# Fitting a nanobody to a bacterial four helix bundle

Helices offer a binder an awkward surface: greasy side chains that favor burial lie beside charged ones that need water or a partner. Here a nanobody has to cover the first kind without stranding the second, on a bacterial four helix bundle protein. Nothing was tested in a lab, so every structure and change in binding is a prediction.

Target: MLSSFKDLVVWQKSMDLAVQIYSLCKKLPIDEQFGISTQMKRSVVSISSNIAEGFKRGGPKEFRQFLIIAQGSAAELESQILLCQRIFQIEI

Starting nanobody: EVQLQASGGGLVQAGGSLRLSCAASGSTFDLIVTAWYRQSPGKERELVAKSGLGDTKYADSVKGRFTISNDAAKNTVDLQMNSLKPEDTAVYYCNALVLLIRRIGFRLENVWGQGTQVTVSS

A model of the two together, with the target as the first chain:
Amino acid sequence: MLSSFKDLVVWQKSMDLAVQIYSLCKKLPIDEQFGISTQMKRSVVSISSNIAEGFKRGGPKEFRQFLIIAQGSAAELESQILLCQRIFQIEI
Amino acid sequence: EVQLQASGGGLVQAGGSLRLSCAASGSTFDLIVTAWYRQSPGKERELVAKSGLGDTKYADSVKGRFTISNDAAKNTVDLQMNSLKPEDTAVYYCNALVLLIRRIGFRLENVWGQGTQVTVSS
Repeated sequence: MLSSFKDLVVWQKSMDLAVQIYSLCKKLPIDEQFGISTQMKRSVVSISSNIAEGFKRGGPKEFRQFLIIAQGSAAELESQILLCQRIFQIEI
Repeated sequence: EVQLQASGGGLVQAGGSLRLSCAASGSTFDLIVTAWYRQSPGKERELVAKSGLGDTKYADSVKGRFTISNDAAKNTVDLQMNSLKPEDTAVYYCNALVLLIRRIGFRLENVWGQGTQVTVSS
């Protein structure tokens, strides 16, 4: 039985992804610390935060609403990663 | 992808008990809401029990007799059916709202299992 957002595999994976994104950002040029690095960090943190908040509010309807926001952040992050690959030739 | 497999059906006398089990397997996922439905010939599929997100609901006709439960270690959801009546005779289907998890992103999907026949004789 799921009793906490910490029990959700989606939350656990989103936290792992955040660690990966922070590691990726260390490979980017220093002048991106206030550019795409900041944007990717914000996007990936938003994923896990919205999953946790949606679960905490309870009910399938509320959870679905927050998952929609988290999905938007995931799509934003995916676009940002693809941009990084094109600009910096970084494999993810 | 996630697949659901229902089992545990059979023939039982009125007053008896059966335990249905639904096993989920596949790619990385969360089971968000799990449910059991049933369908008798000529009738629409009806909800029997639903559980998830801190809530559990039963059809009025089964309250006090049926219990939905899950086993997170096995990724199963069970329906314990006690004090069975002939009107409980139906094909039972498990259903889950599943969160499919990819490396970046996720998707909600409703998944249905194959039916398992429960027959309650007088």

Residues are numbered sequentially along each chain, not by an antibody scheme. Every edit is in the nanobody, and each variant is made from and compared with the current lead, initially the starting design.

1. What does Leu97→Ile + Ile101→Leu do? In CDR3, Leu97 grazes target Arg64, while Ile101 rests on target Val9, Val10 and Lys13. Result: predicted affinity decreases sharply. No reliable pose emerges. Both edits merely move a branch, so shape may matter as much as greasiness.

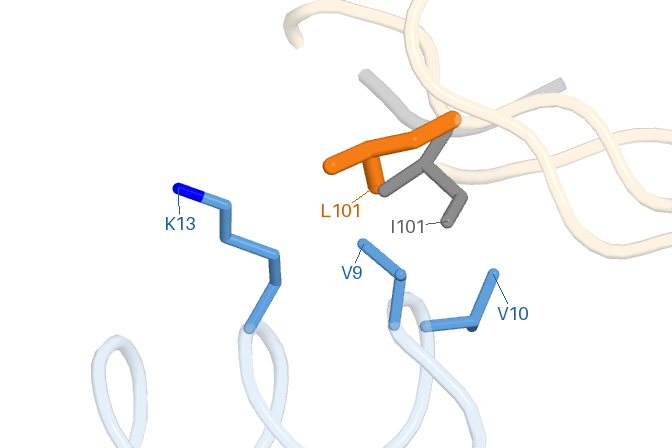
Ile101→Leu beside target Val9, Val10 and Lys13, with the old side chain gray, the new one orange and target residues blue. In every panel, a dashed line is a polar contact in that particular model; the text counts only contacts that most of the models share.

2. What about Val33→Glu + Ile104→Thr? Val33 in CDR1 has no steady partner, and Ile104 in CDR3 lies against target Ala74 and Glu78. Result: the pair is expected to enhance affinity and becomes the current lead. Glu33 reaches target Pro60, while Thr104 only brushes target Gln71. The new CDR1 contact may outweigh the packing lost along CDR3.

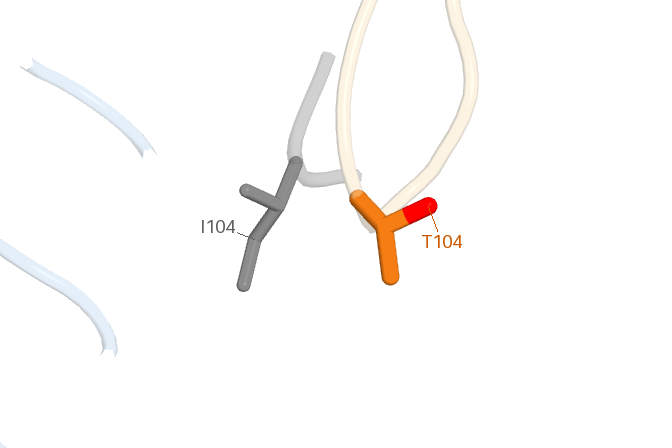
Ile104→Thr, with the old binder overlaid on the new pose and no target residue near enough to draw.

3. How does Ile101→Val + Arg107→Asp fare? Ile101 now covers target Val9 and Val10, and Arg107 touches nothing consistently. Result: this is a poorer predicted binder. Val101 meets target Val10 and Lys13, and Asp107 finds no partner. The shorter side chain may cover the valines less well.

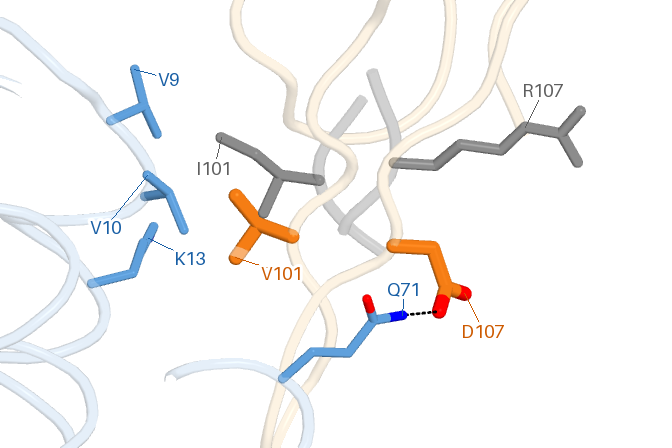
Ile101→Val + Arg107→Asp with target Val9, Val10, Lys13 and Gln71.

4. What follows from Ile32→Val + Ile101→Leu? Ile32 in CDR1 leans on target Phe63, and Ile101 on the two target valines. Result: predicted affinity decreases. Val32 keeps Phe63, but Leu101 trades both valines for Lys13, and the binder's Phe106 loses its backbone hydrogen bond to target Gln71. Leucine may seat CDR3 differently.

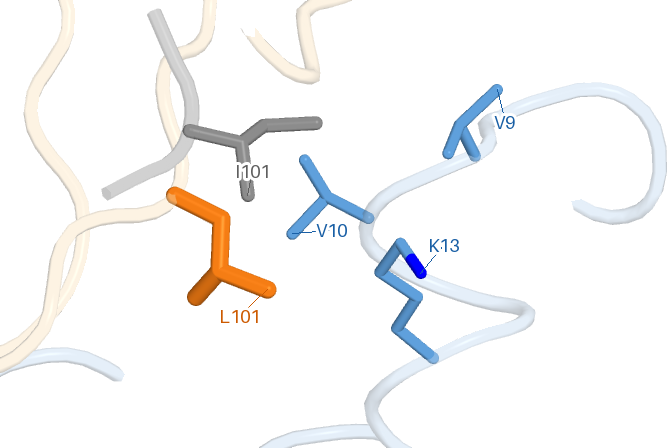
Ile101→Leu near target Val9, Val10 and Lys13.

5. What happens with Phe29→Ala + Ile32→Met? Phe29 skims target Val9, and Ile32 contacts target Phe63. Result: the variant is expected to be a much weaker binder. Its placement is uncertain; one possibility is that the Phe29 ring supports CDR1 from within.

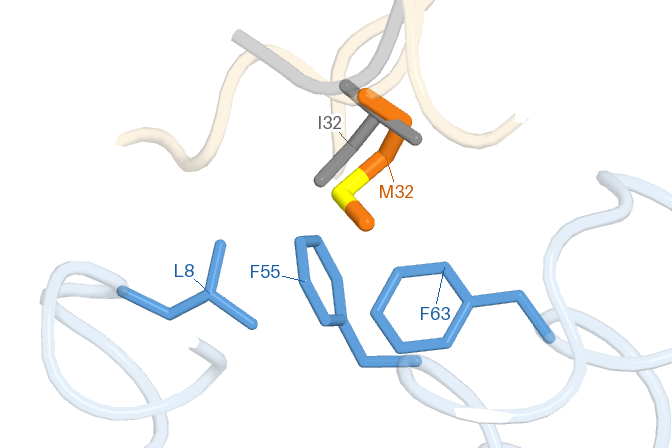
Ile32→Met, overlaid on the earlier pose, with target Leu8, Phe55 and Phe63.

6. Where does Asp30→Glu + Ile101→Trp take the design? Asp30 sits against target Leu8 and Val9 and hydrogen bonds to the backbone of Val9 and Val10, the residues Ile101 covers. Result: predicted affinity falls steeply. The pose shifts, Glu30 lacks those hydrogen bonds, and Trp101 lies on target Val10, Lys13 and Ser14. Both replacements may be too large for the original fit.

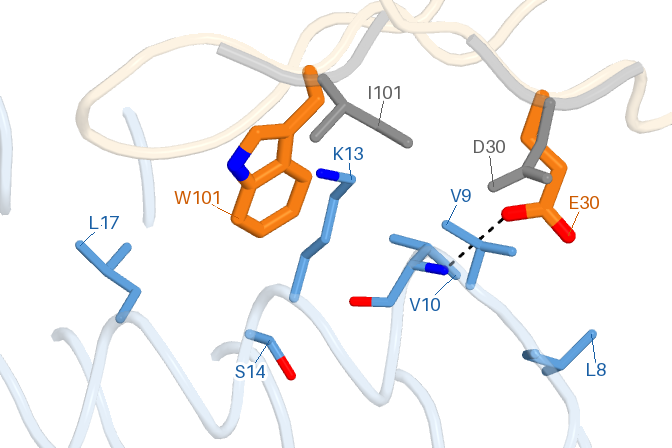
Asp30→Glu + Ile101→Trp, with the old binder overlaid on the new pose, near target Leu8, Val9, Val10 and Lys13.

7. What is the effect of Thr104→Ile + Arg107→Asp? Thr104 has only a glancing contact with target Gln71, and Arg107 no steady one. Result: predicted affinity increases, and both edits enter the current lead. The restored Ile104 nestles against target Ala74, Leu77 and Glu78, while Asp107 just reaches Gln71. Renewed hydrophobic burial is a plausible cause, though the edits are not separated.

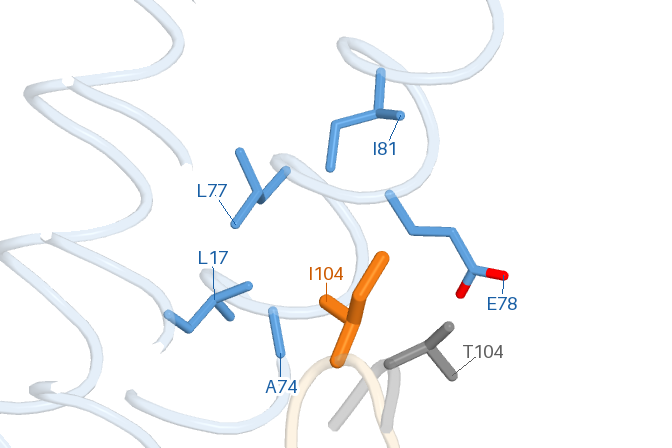
Thr104→Ile, with the old binder overlaid on the new pose, beside target Ala74, Leu77 and Glu78.

8. How about Ile32→Ala + Leu97→Ile? Ile32 touches target Phe63, and Leu97 now rests on target Arg64. Result: predicted affinity is essentially unchanged, so the current lead stays. Ala32 still reaches Phe63, while Ile97 makes lighter contact with Arg64. Position 32 apparently needs little bulk.

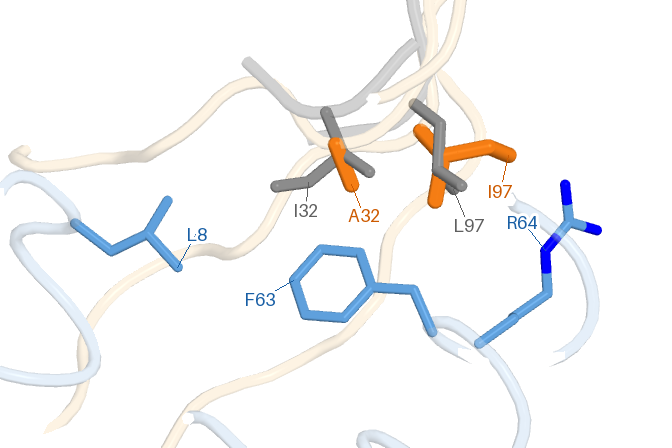
Ile32→Ala + Leu97→Ile with target Leu8, Phe63 and Arg64.

9. What does Ile32→Leu + Ile104→Pro bring? Ile32 meets target Phe63, and Ile104 spans target Ala74, Leu77 and Glu78. Result: the pair is expected to reduce affinity greatly. Leu32 retains Phe63, but Pro104 keeps only Glu78. Proline probably gives up hydrophobic contact while constraining the loop.

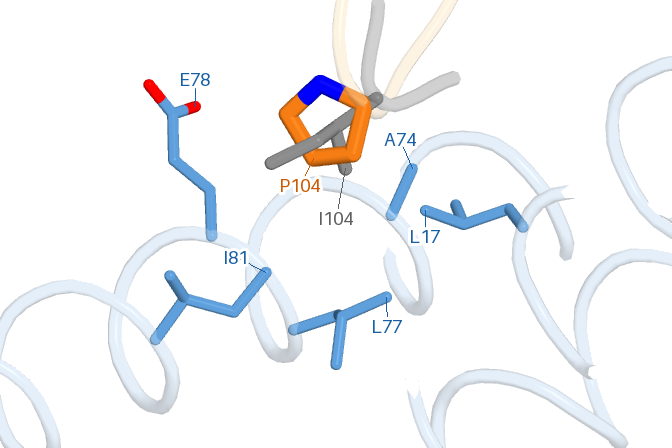
Ile104→Pro near target Ala74, Leu77 and Glu78.

10. What comes of Asp30→Val + Arg103→Val? Asp30 hydrogen bonds to the target backbone at Val9 and Val10, while Arg103 grazes target Leu17. Result: this is a far poorer predicted binder. No convincing pose is found. Valine's side chain cannot accept hydrogen bonds, so an anchor is probably gone.

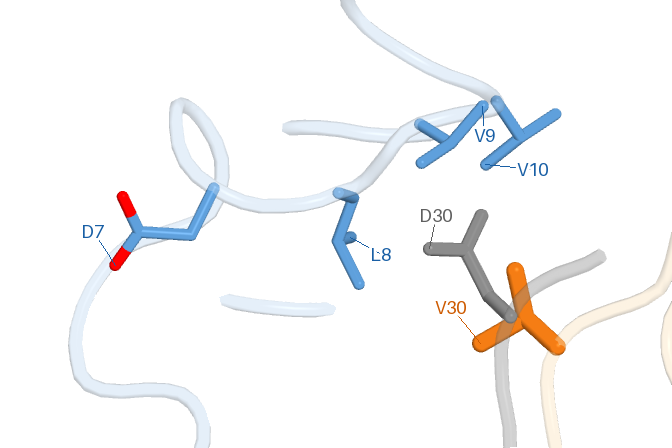
Asp30→Val beside target Asp7, Leu8, Val9 and Val10.

11. How does the site respond to Leu99→Trp + Ile104→Leu? Leu99 in CDR3 bridges target Val10 and Leu67, and Ile104 covers the patch around target Leu77. Result: predicted affinity drops substantially. The complex has no dependable pose. Tryptophan may crowd the interface, or leucine may fit the patch poorly.

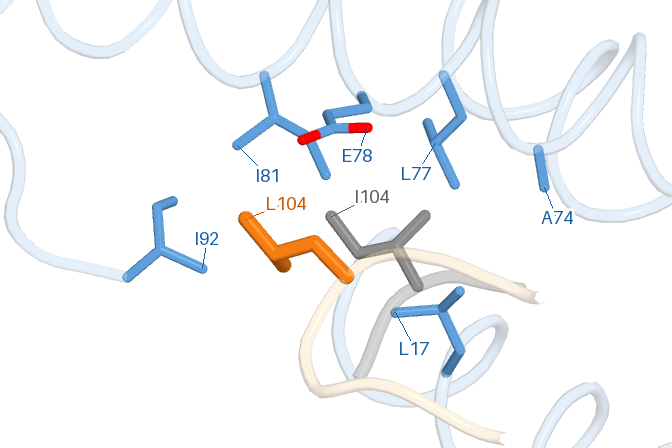
Ile104→Leu with target Leu17, Ala74, Leu77, Glu78 and Ile81.

12. What about Leu99→Tyr + Asp107→Gly? Leu99 contacts target Val10 and Leu67, and Asp107 skims target Gln71. Result: a much weaker binder is expected. Tyr99 adds target Ile51 and hydrogen bonds to the backbone of Leu67 and Gln71, but the binder's Phe106 loses Ile51 and Leu67. The new ring may displace its neighbor, and glycine may loosen the loop.

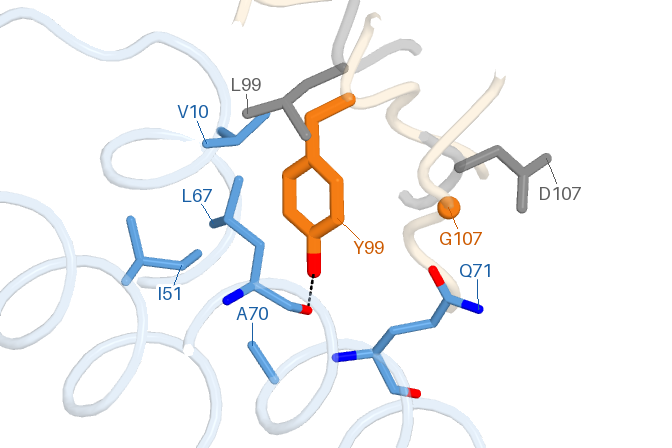
Leu99→Tyr + Asp107→Gly near target Val10, Ile51, Leu67 and Gln71.

13. What happens with Ile32→Arg + Ile104→Leu? These isoleucines rest on target Phe63 and the target's Leu77 patch, respectively. Result: predicted affinity decreases markedly. The binder cannot be placed with confidence. A long, charged side chain may suit Phe63 poorly, though Leu104 is again a suspect.

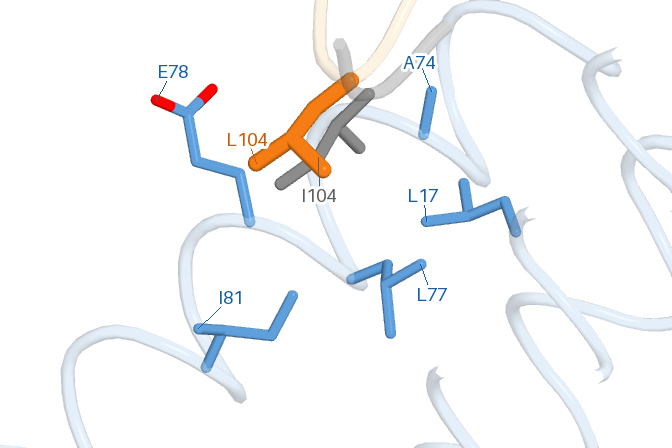
Ile104→Leu beside target Leu17, Ala74, Leu77, Glu78 and Ile81.

14. How does Leu53→Asn + Leu108→Ser fare? Leu53 in CDR2 lies on target Phe55, Pro60 and Phe63, and Leu108 on target Leu67. Result: this is a better predicted binder and takes over as the current lead. Asn53 keeps Phe63 and hydrogen bonds to the backbone of target Gly59, while Ser108 brushes target Gln71. The binder's Glu33 also gains a salt bridge with target Arg64. These polar pairings may more than repay the lost packing.

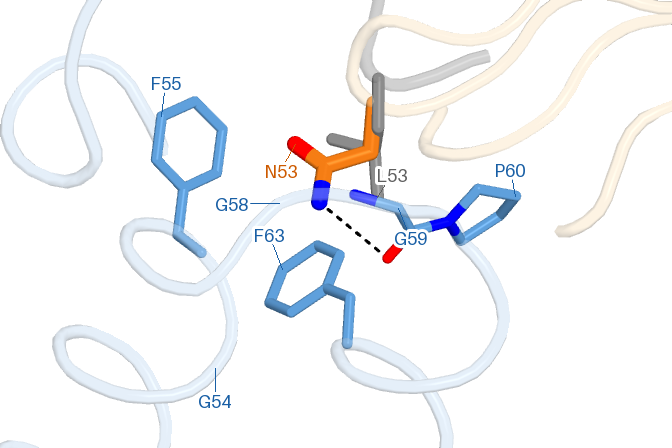
Leu53→Asn with target Phe55, Gly59, Pro60 and Phe63.

15. What does Arg103→Trp + Ile104→Lys do? Arg103 lightly touches target Leu17 and Ile92, while Ile104 now contacts target Leu17, Ala74, Leu77, Glu78 and Ile81. Result: the edits are expected to reduce affinity severely. No pose is trustworthy. Despite nearby Glu78, this mostly greasy patch probably disfavors lysine's charge.

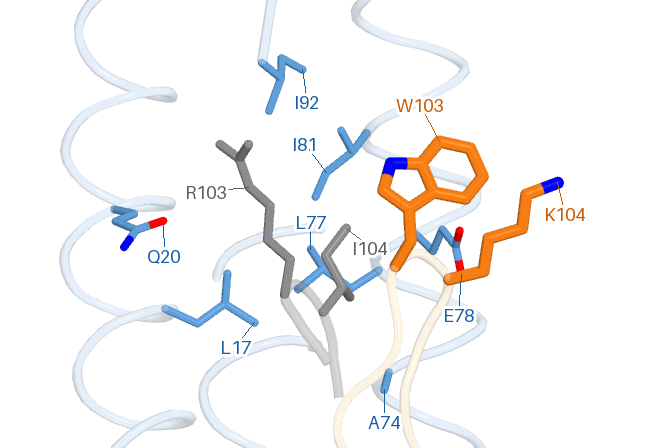
Arg103→Trp + Ile104→Lys, overlaid on the earlier pose, near target Leu17, Leu77, Glu78 and Ile92.

16. What follows from Asn53→Tyr + Ile104→Arg? Asn53 bonds to target Gly59 and touches Phe63, and Ile104 occupies the same mostly greasy patch. Result: predicted affinity is far lower. Tyr53 rests on target Gly59, Pro60 and Phe63 without the hydrogen bond, and Arg104 retains only target Ile81. Losing a polar anchor and hydrophobic burial together likely explains the drop.

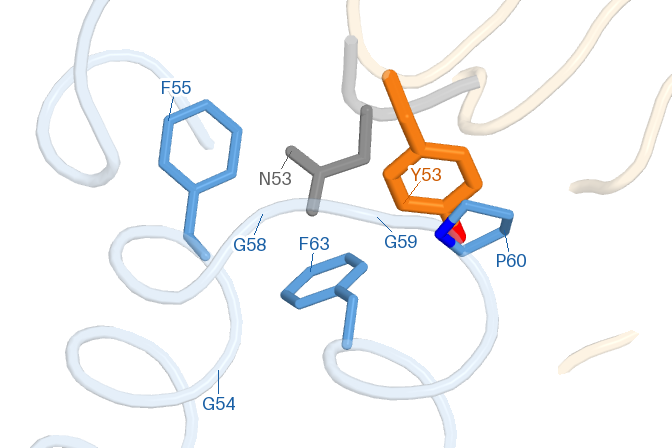
Asn53→Tyr beside target Phe55, Gly59, Pro60 and Phe63.

The best design is variant 14, which carries Val33→Glu + Leu53→Asn + Arg107→Asp + Leu108→Ser. It is expected to be a much stronger binder than the starting design, and its interface is modelled with confidence.

Final nanobody: EVQLQASGGGLVQAGGSLRLSCAASGSTFDLIETAWYRQSPGKERELVAKSGNGDTKYADSVKGRFTISNDAAKNTVDLQMNSLKPEDTAVYYCNALVLLIRRIGFDSENVWGQGTQVTVSS

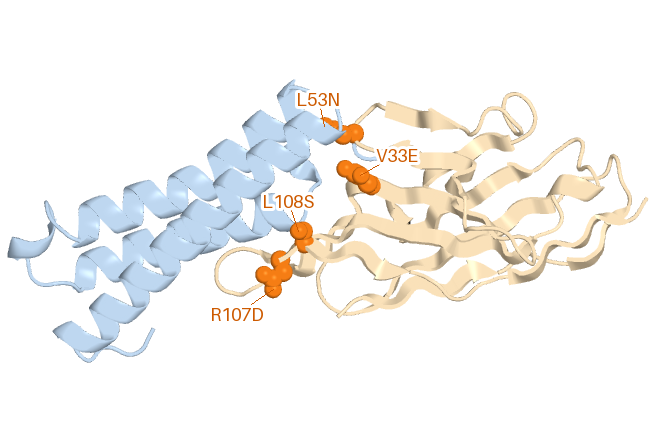
The final complex, with the target pale blue, the binder pale orange and side chains that differ from the start as orange spheres.

## What this target wants

The predictions favor a hydrophobic CDR3 with specific shapes: Leu99 on target Val10 and Leu67, Ile101 on target Val9, Val10 and Lys13, and Ile104 in the patch around target Leu77. The binder's Phe106, never edited, spreads from target Val10 to Gln71.

In CDR1 and CDR2, they favor polar groups with definite partners: Asp30 for the target backbone at Val9 and Val10, Glu33 for target Arg64, and Asn53 for the backbone of target Gly59. At binder position 32, isoleucine or alanine appears sufficient against target Phe63.

They discourage replacing Asp30 or Ile101, aromatic rings at 99, and leucine, proline or positive charge at 104, although threonine there appears in an improved variant. Because every variant pairs two edits, these preferences are inferred from patterns, and no single edit's effect is established.